# Side-chain edits in a minibinder against an ATP-grasp domain-containing protein

Target, an ATP-grasp domain-containing protein: MAKYKSSSISDKWKKTKWLLGQRDLREYVPHTETFNRKNLLSMLSKYSTVYFKPTHGSGGAGIIRINKKNSGYQTQFKREKSFFSTADELYHMLSRFSNKRPYLLQKGIQLAKTNGKLFDIRVMVQKTKKGEWISTAVFTKIGSPGKVATNYNQGGSIGLFRPTLTGAGLHSASIQSTEEALKQLGVSVAKNFDRHLKGFQELGLDVALDNKEKLWILEVNTRPQIYPLKNLKDKRLFHRILSYAKQYGRLT

Starting binder, 63 residues: SERRRRLERRLARLHAELAEVRRQQRADFNDRRAEPDRRFAGLEAESEDIYAQIFRTLKAEQQ

Predicted structure:
Amino acid sequence: MAKYKSSSISDKWKKTKWLLGQRDLREYVPHTETFNRKNLLSMLSKYSTVYFKPTHGSGGAGIIRINKKNSGYQTQFKREKSFFSTADELYHMLSRFSNKRPYLLQKGIQLAKTNGKLFDIRVMVQKTKKGEWISTAVFTKIGSPGKVATNYNQGGSIGLFRPTLTGAGLHSASIQSTEEALKQLGVSVAKNFDRHLKGFQELGLDVALDNKEKLWILEVNTRPQIYPLKNLKDKRLFHRILSYAKQYGRLT
Amino acid sequence: SERRRRLERRLARLHAELAEVRRQQRADFNDRRAEPDRRFAGLEAESEDIYAQIFRTLKAEQQ
């Protein structure tokens, strides 16, 4: 019986630095810095929305959205809001909230919506038996109604790529070219990861489409969840992913 | 505050448990047992609630 044999890394800052080290990938990475007072002030001087998120974790837990206002800064955790008139007050609150856990600051991306709902895109890439990386799936994750918008979609439903982008107002030619760009991006990221650490067999990219149709890599998951795809009526996407996953012991 | 420190200890224990359940999930993708997925989701929901409580505690302390 094969055991799961794919490398894994959970440190979001390390993964971000790997992407930044490659010129053609760098443009897809939202401006990201480690959390400290200097970086907070610098990021808030440049952007009206900044996300405060842990370097380790899952499901988007522990994320605070920071909005710069004319008279100060609003923080938001889910539906809870606080306001700070100075960046120093904001810094102290964020420092206490993190409680010495490492955090990142990331430029907020204005996500596109499909039929009024936020979404992001999952790009699945898997290594073939010959050692080649291919994109085996491109699908969407559509946010739950009533959730506060973040860069990361917490929960919700699986969507099909073309219908989701149609509902976001994109034309067929743009959808086609975006899908092709996403597949190429996924393969490029996978080759980048291979150069830094051997043994990756699968990656799942979480990609934002912004309101100007630009693509942004929000996260690279080295142990992506594929279970939600079983909920689709057409299981061909799930079975395609599974056929490659069996090679590295991701059963069954 | 003592309440916030208790919440942080609970959160740390939950994060350790989430990591363990995640390891179990990665070993078995098959749908014959849904319990690890439900347990993971339950722990994530509890973690988010604790973060919300910490956020509210800090908000009250900032008055």

The site centred on a hydrophobic patch formed by target Ile64 and Phe77, on strands, and Met93 and Phe97, on a helix. Charged target residues bordered it, including Lys78, Glu80, Arg96 and Arg101. The binder comprised two helices joined by a loop. At the start, its second helix laid Tyr51, Ile54, Phe55 and Leu58 on the patch, while its loop lay near target Tyr227 and the target's C-terminus.

All structures and outcomes described here were computed and have not been verified by measurement.

## Trial 1: R33S

Relative to the starting design, R33S was predicted to strengthen the interaction with the target. Neither arginine nor serine at this binder loop position made a lasting contact with the target, so the contacts did not explain the gain. The variant became the current lead.

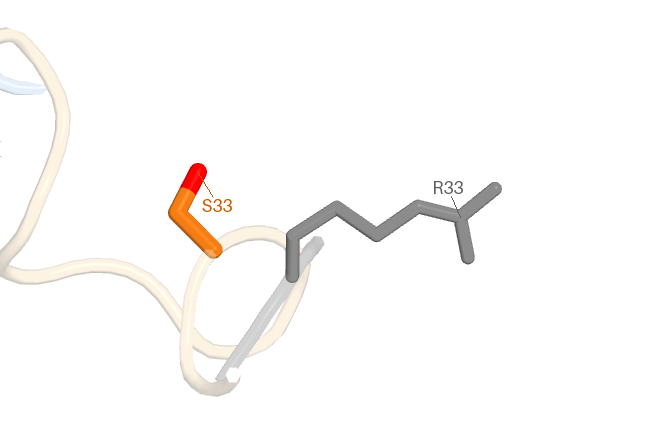
R33S, with the old binder laid onto the new pose, the old side chain gray and the new one orange; target residues, blue in other close-ups, are too distant to be drawn. Dashes in these pictures mark polar contacts in a single prediction; the text counts only contacts that most of the models share.

## Trial 2: E44D

For E44D, the model expected binding to hold. Binder Glu44, in the second helix, hydrogen-bonded to target Ser58, and aspartate kept that bond, suggesting that a shorter carboxylate could serve equally well. Elsewhere, binder Asp37 came to rest against target Tyr227. The edit was not kept.

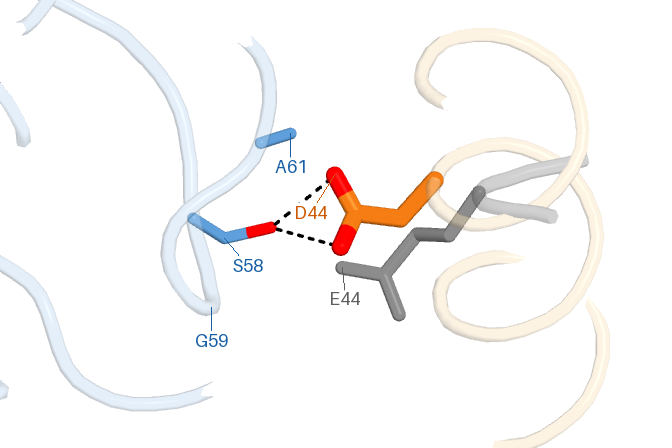
E44D with target Ser58, Gly59 and Ala61.

## Trial 3: F29R

Carrying F29R, the binder improved on the current lead in predicted binding. In that lead, Phe29 of the binder loop lay against target Arg250, whereas the new arginine only grazed target Lys3. A polar side chain may have suited these charged surroundings better than an aromatic ring, although so faint a contact offered little explanation. The edit was carried forward.

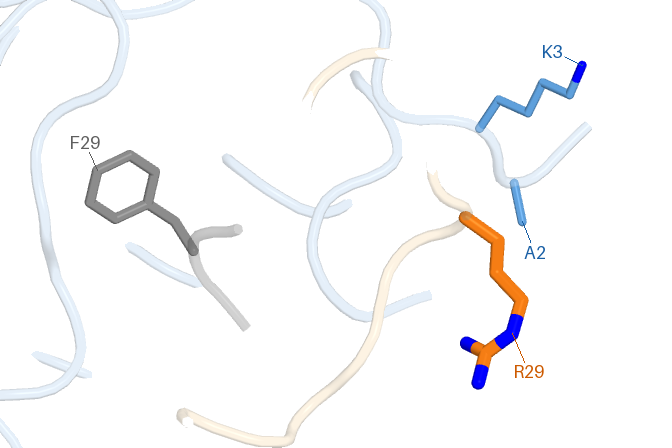
F29R with target Ala2 and Lys3, the old binder laid onto the new pose.

## Trial 4: K59R

With K59R, predicted binding was essentially untouched. Binder Lys59, late in the second helix, hydrogen-bonded to the backbone of target Lys81. Arginine preserved this bond and added a salt bridge to target Glu80 and packing against Ser82, while binder Arg29 settled against target Lys3. The extra contacts brought no evident advantage, and Lys59 stayed.

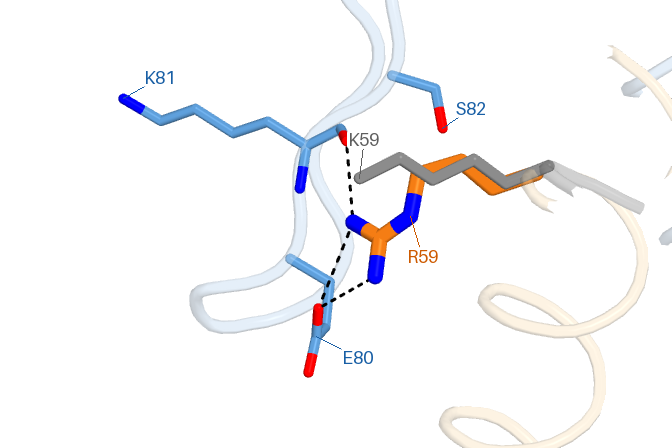
K59R with target Glu80, Lys81 and Ser82.

## Trial 5: Y51E

Compared with the current lead, Y51E weakened the modelled interaction. Binder Tyr51, in the second helix, covered target Ala61, Gly62, Phe77 and Phe97. Glutamate still met both phenylalanines but lost the other two contacts. It formed a salt bridge with target Arg101, while binder Glu8 lost its links to that arginine and to target Asn99. Placing a charge against a hydrophobic surface probably cost more than the new pairing returned. The edit was dropped.

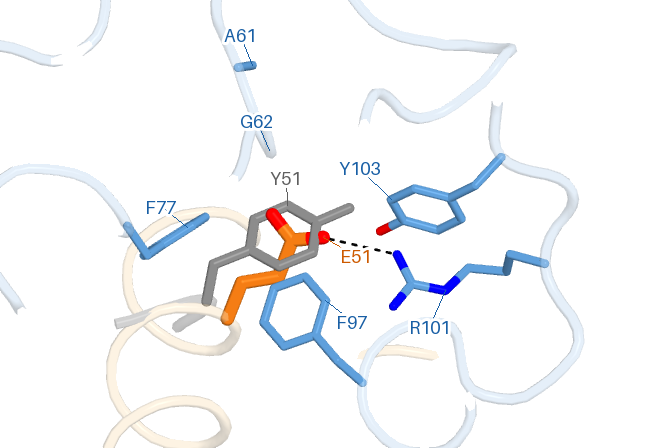
Y51E with target Ala61, Gly62, Phe77, Phe97, Arg101 and Tyr103.

## Trial 6: R56Y

For R56Y, binding was expected to fall. Binder Arg56, in the second helix, lay against target Glu80 and formed a salt bridge with it. Tyrosine kept the packing but offered a neutral hydrogen bond instead. The pose shifted, and binder Glu48 exchanged its hydrogen bond to the target Gly62 backbone and its packing with Phe77 and Lys78 for a salt bridge to Lys78. Either the lost positive charge or the rearrangement could have been responsible. Arg56 was retained.

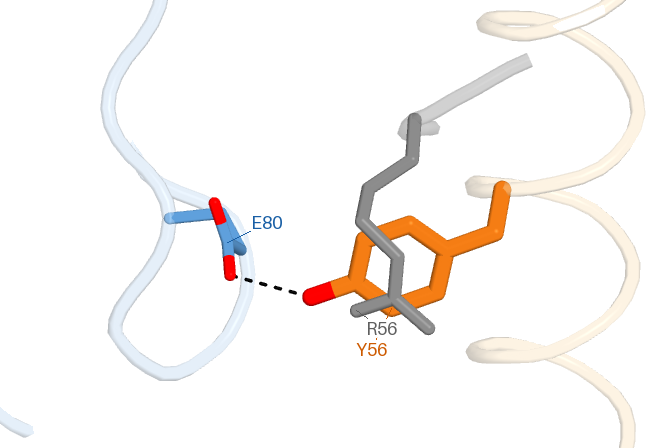
R56Y with target Glu80.

## Trial 7: S33W/F55K/L58M

Carrying S33W/F55K/L58M, the binder was severely impaired in predicted binding. The variant could not be placed reliably on the target, so its contacts were unknown. In the current lead, binder Phe55 sat at the heart of the patch, among target Ile64, Phe77, Met93, Phe97 and nearby strand residues. Binder Leu58 lay against target Arg96 and Phe97, and Ser33 in the binder loop had no steady partner. Burying a lysine in place of Phe55 was the likeliest cause, but no variant isolated it. None of the edits was kept.

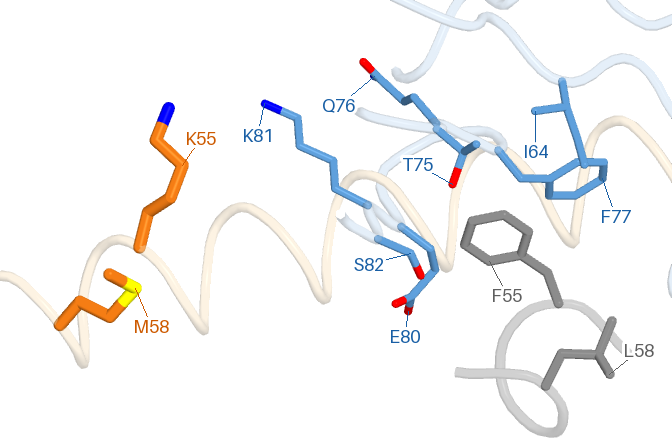
F55K/L58M laid onto the earlier design's pose, with target residues including Ile64, Phe77 and Glu80.

## Trial 8: L11Q

With L11Q, binding was predicted to be compromised. Binder Leu11, in the first helix, only brushed target Arg101, and glutamine made no lasting contact. Binder Glu8 lost its bonds to target Asn99 and Arg101, although binder His15 gained packing against the latter. Leucine may have helped to position the first helix, since its own contact seemed too slight to account for the loss. The current lead stood.

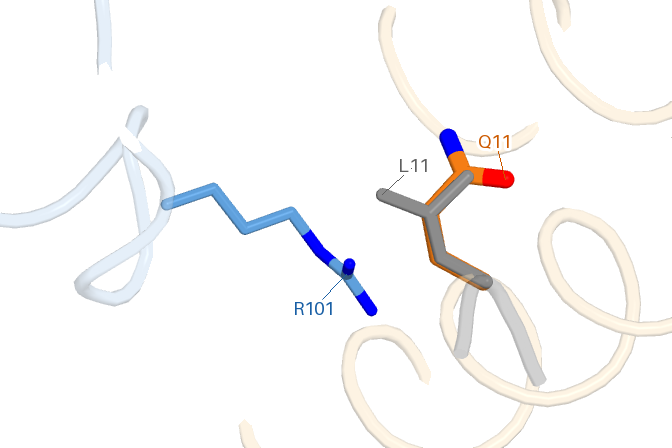
L11Q with target Arg101.

## Trial 9: E61L

Relative to the current lead, E61L made the computed interaction stronger. Binder Glu61, near the end of the second helix, had formed a salt bridge with target Arg96, which leucine scarcely reached. The pose shifted: binder Glu8 left target Asn99 and Arg101 to pair with Arg96, and binder His15 gained a hydrogen bond to the target Arg96 backbone and packing against Phe97. The benefit plausibly came from this reseating of the first helix. The edit was carried forward.

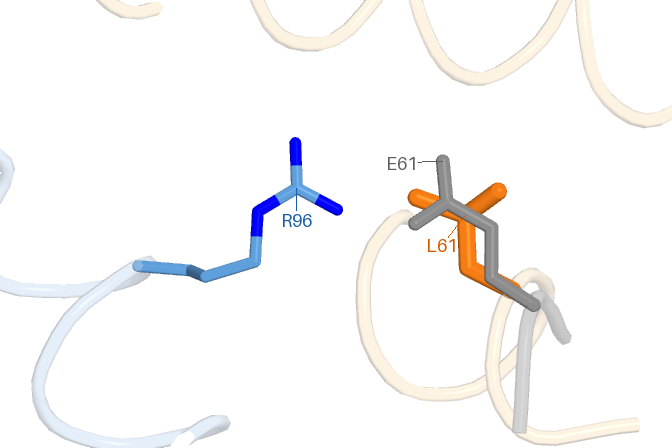
E61L with target Arg96.

## Trial 10: R22L/D28I/P36A

For R22L/D28I/P36A, the model expected binding to rise. In the first helix, binder Arg22 had contacted target His56 but sat close to the like charge of target Arg101. Leucine gave up the histidine contact and removed that apparent repulsion. Binder residue 28 only skimmed target Arg223 before and after. In the second helix, binder Ala36 made a backbone hydrogen bond to Arg223, where proline had merely packed. Binder Arg32 also gained a salt bridge to target Glu202. No edit could be credited alone, and all three entered the current lead.

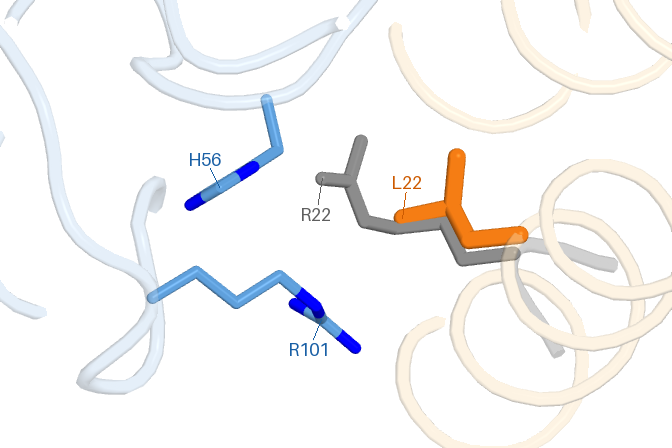
R22L with target His56 and Arg101.

## Trial 11: R32H

Carrying R32H, the binder was about unchanged in predicted binding. Histidine kept this loop residue's packing against target Tyr4 and Arg223. It lost the salt bridge to target Glu202 but also removed a positive charge from beside target Arg223 and Arg250, and the two effects may have cancelled. Arg32 stayed.

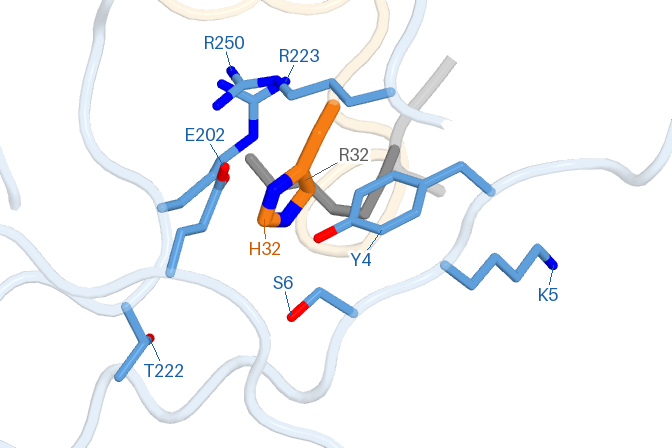
R32H with target residues including Tyr4, Glu202, Arg223 and Arg250.

## Trial 12: Y51F

Y51F left modelled binding much as it was. Phenylalanine covered target Ala61, Gly62, Phe77 and Phe97 just as tyrosine had. Taken with Y51E, this suggested that the ring mattered at binder position 51 and that the hydroxyl was dispensable. The edit was not adopted.

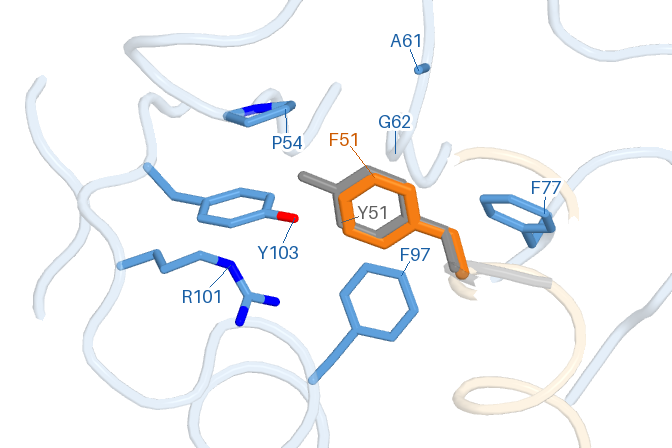
Y51F with target residues including Ala61, Gly62, Phe77 and Phe97.

## Trial 13: E8A/A41Q/I54V

Against the current lead, E8A/A41Q/I54V made the predicted interaction neither stronger nor weaker. Alanine removed the salt bridge from binder position 8 to target Arg96. In the second helix, binder Gln41 reached target Gln225, where alanine had had no partner, and binder Val54 kept isoleucine's contact with target Phe97. The individual effects may have been small or may have offset one another. None of the edits was kept.

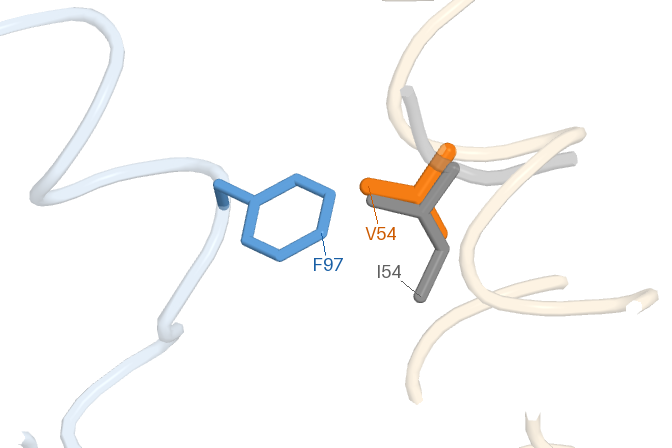
I54V with target Phe97.

## Trial 14: D31E

For D31E, binding was expected to hold. The binder loop residue lost its salt bridge to target Lys3 but kept its backbone hydrogen bond to target Arg223, implying that the charge pair contributed little. Asp31 was retained.

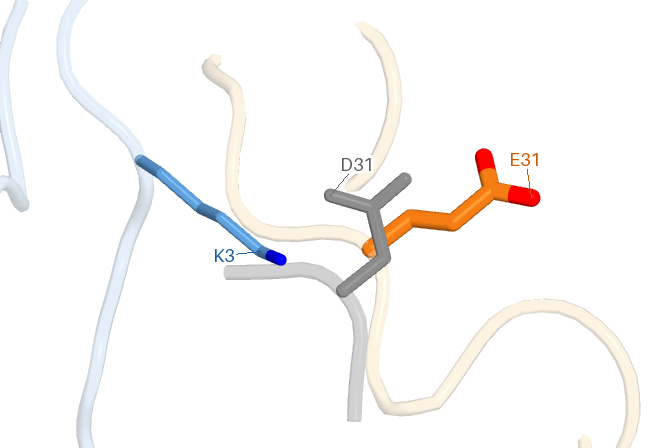
D31E with target Lys3.

## Trial 15: D37E/S47A/Q62D

Carrying D37E/S47A/Q62D, all in the second helix, the binder roughly matched the current lead in computed binding. Binder Glu37 kept aspartate's salt bridge to target Arg250, lost the one to Arg223 and gained packing against Tyr227. Binder Ala47 gave up a marginal contact with target Ala61. Binder Gln62 had bonded to the backbone of target Phe83 and rested on Phe84, both of which the shorter aspartate only grazed. These peripheral changes appeared tolerable together, but were not carried forward.

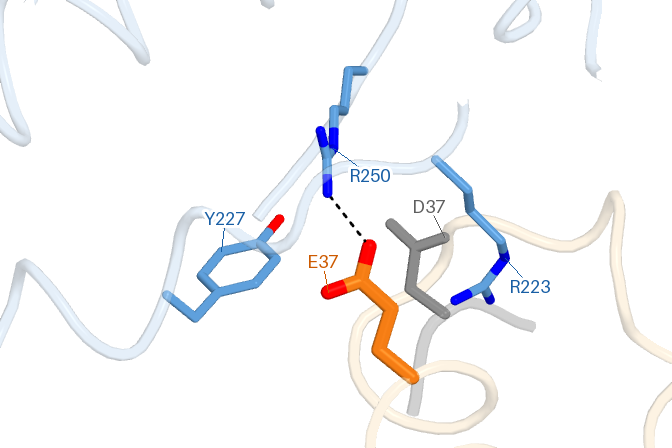
D37E with target Arg223, Tyr227 and Arg250.

## Trial 16: R29Q

With R29Q, binding was predicted to stay about the same. This binder loop position traded packing against target Ser8 for a hydrogen bond to Ser10, and kept its backbone hydrogen bond to target Arg223. A positive charge therefore seemed unnecessary here. The current lead stood.

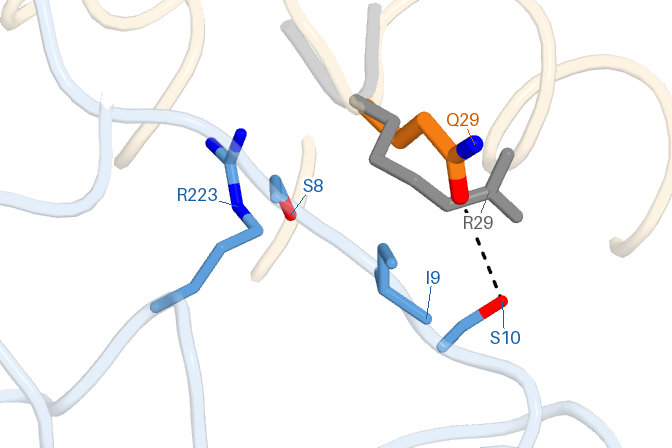
R29Q with target Ser8, Ile9, Ser10 and Arg223.

## The best design and the target's preferences

The best design of the series was that of trial 10, which carried R22L/D28I/F29R/R33S/P36A/E61L. It ranked far above the start in predicted binding, and its interface was modelled with confidence.

Final sequence: SERRRRLERRLARLHAELAEVLRQQRAIRNDRSAEADRRFAGLEAESEDIYAQIFRTLKALQQ

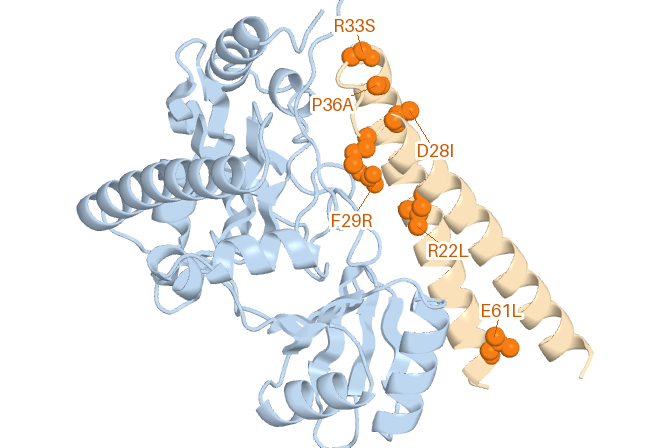
The whole final complex, with the target pale blue, the binder pale orange and the side chains that differ from the start as orange spheres.

The predictions favored a hydrophobic face on the binder's second helix, set against target Ile64, Phe77, Met93 and Phe97. This meant an aromatic ring at binder position 51, either tyrosine or phenylalanine, and probably Phe55, flanked by aliphatic side chains at 54 and 58. At the rim, they favored arginine at binder position 56 and lysine or arginine at 59, next to target Glu80. Leucine was preferred to glutamine at binder position 11 and to glutamate at 61, perhaps through effects on how the first helix sat.

Around the binder loop, the favored design made backbone hydrogen bonds to target Arg223 from positions 29, 31 and 36, and accepted alternative polar side chains at 29, 31 and 32. The predictions argued against charges on the hydrophobic patch, tyrosine at binder position 56 and, less certainly, phenylalanine at 29 or a positive charge beside target Arg101. An added salt bridge at the edge of the site was not in itself enough to improve predicted binding.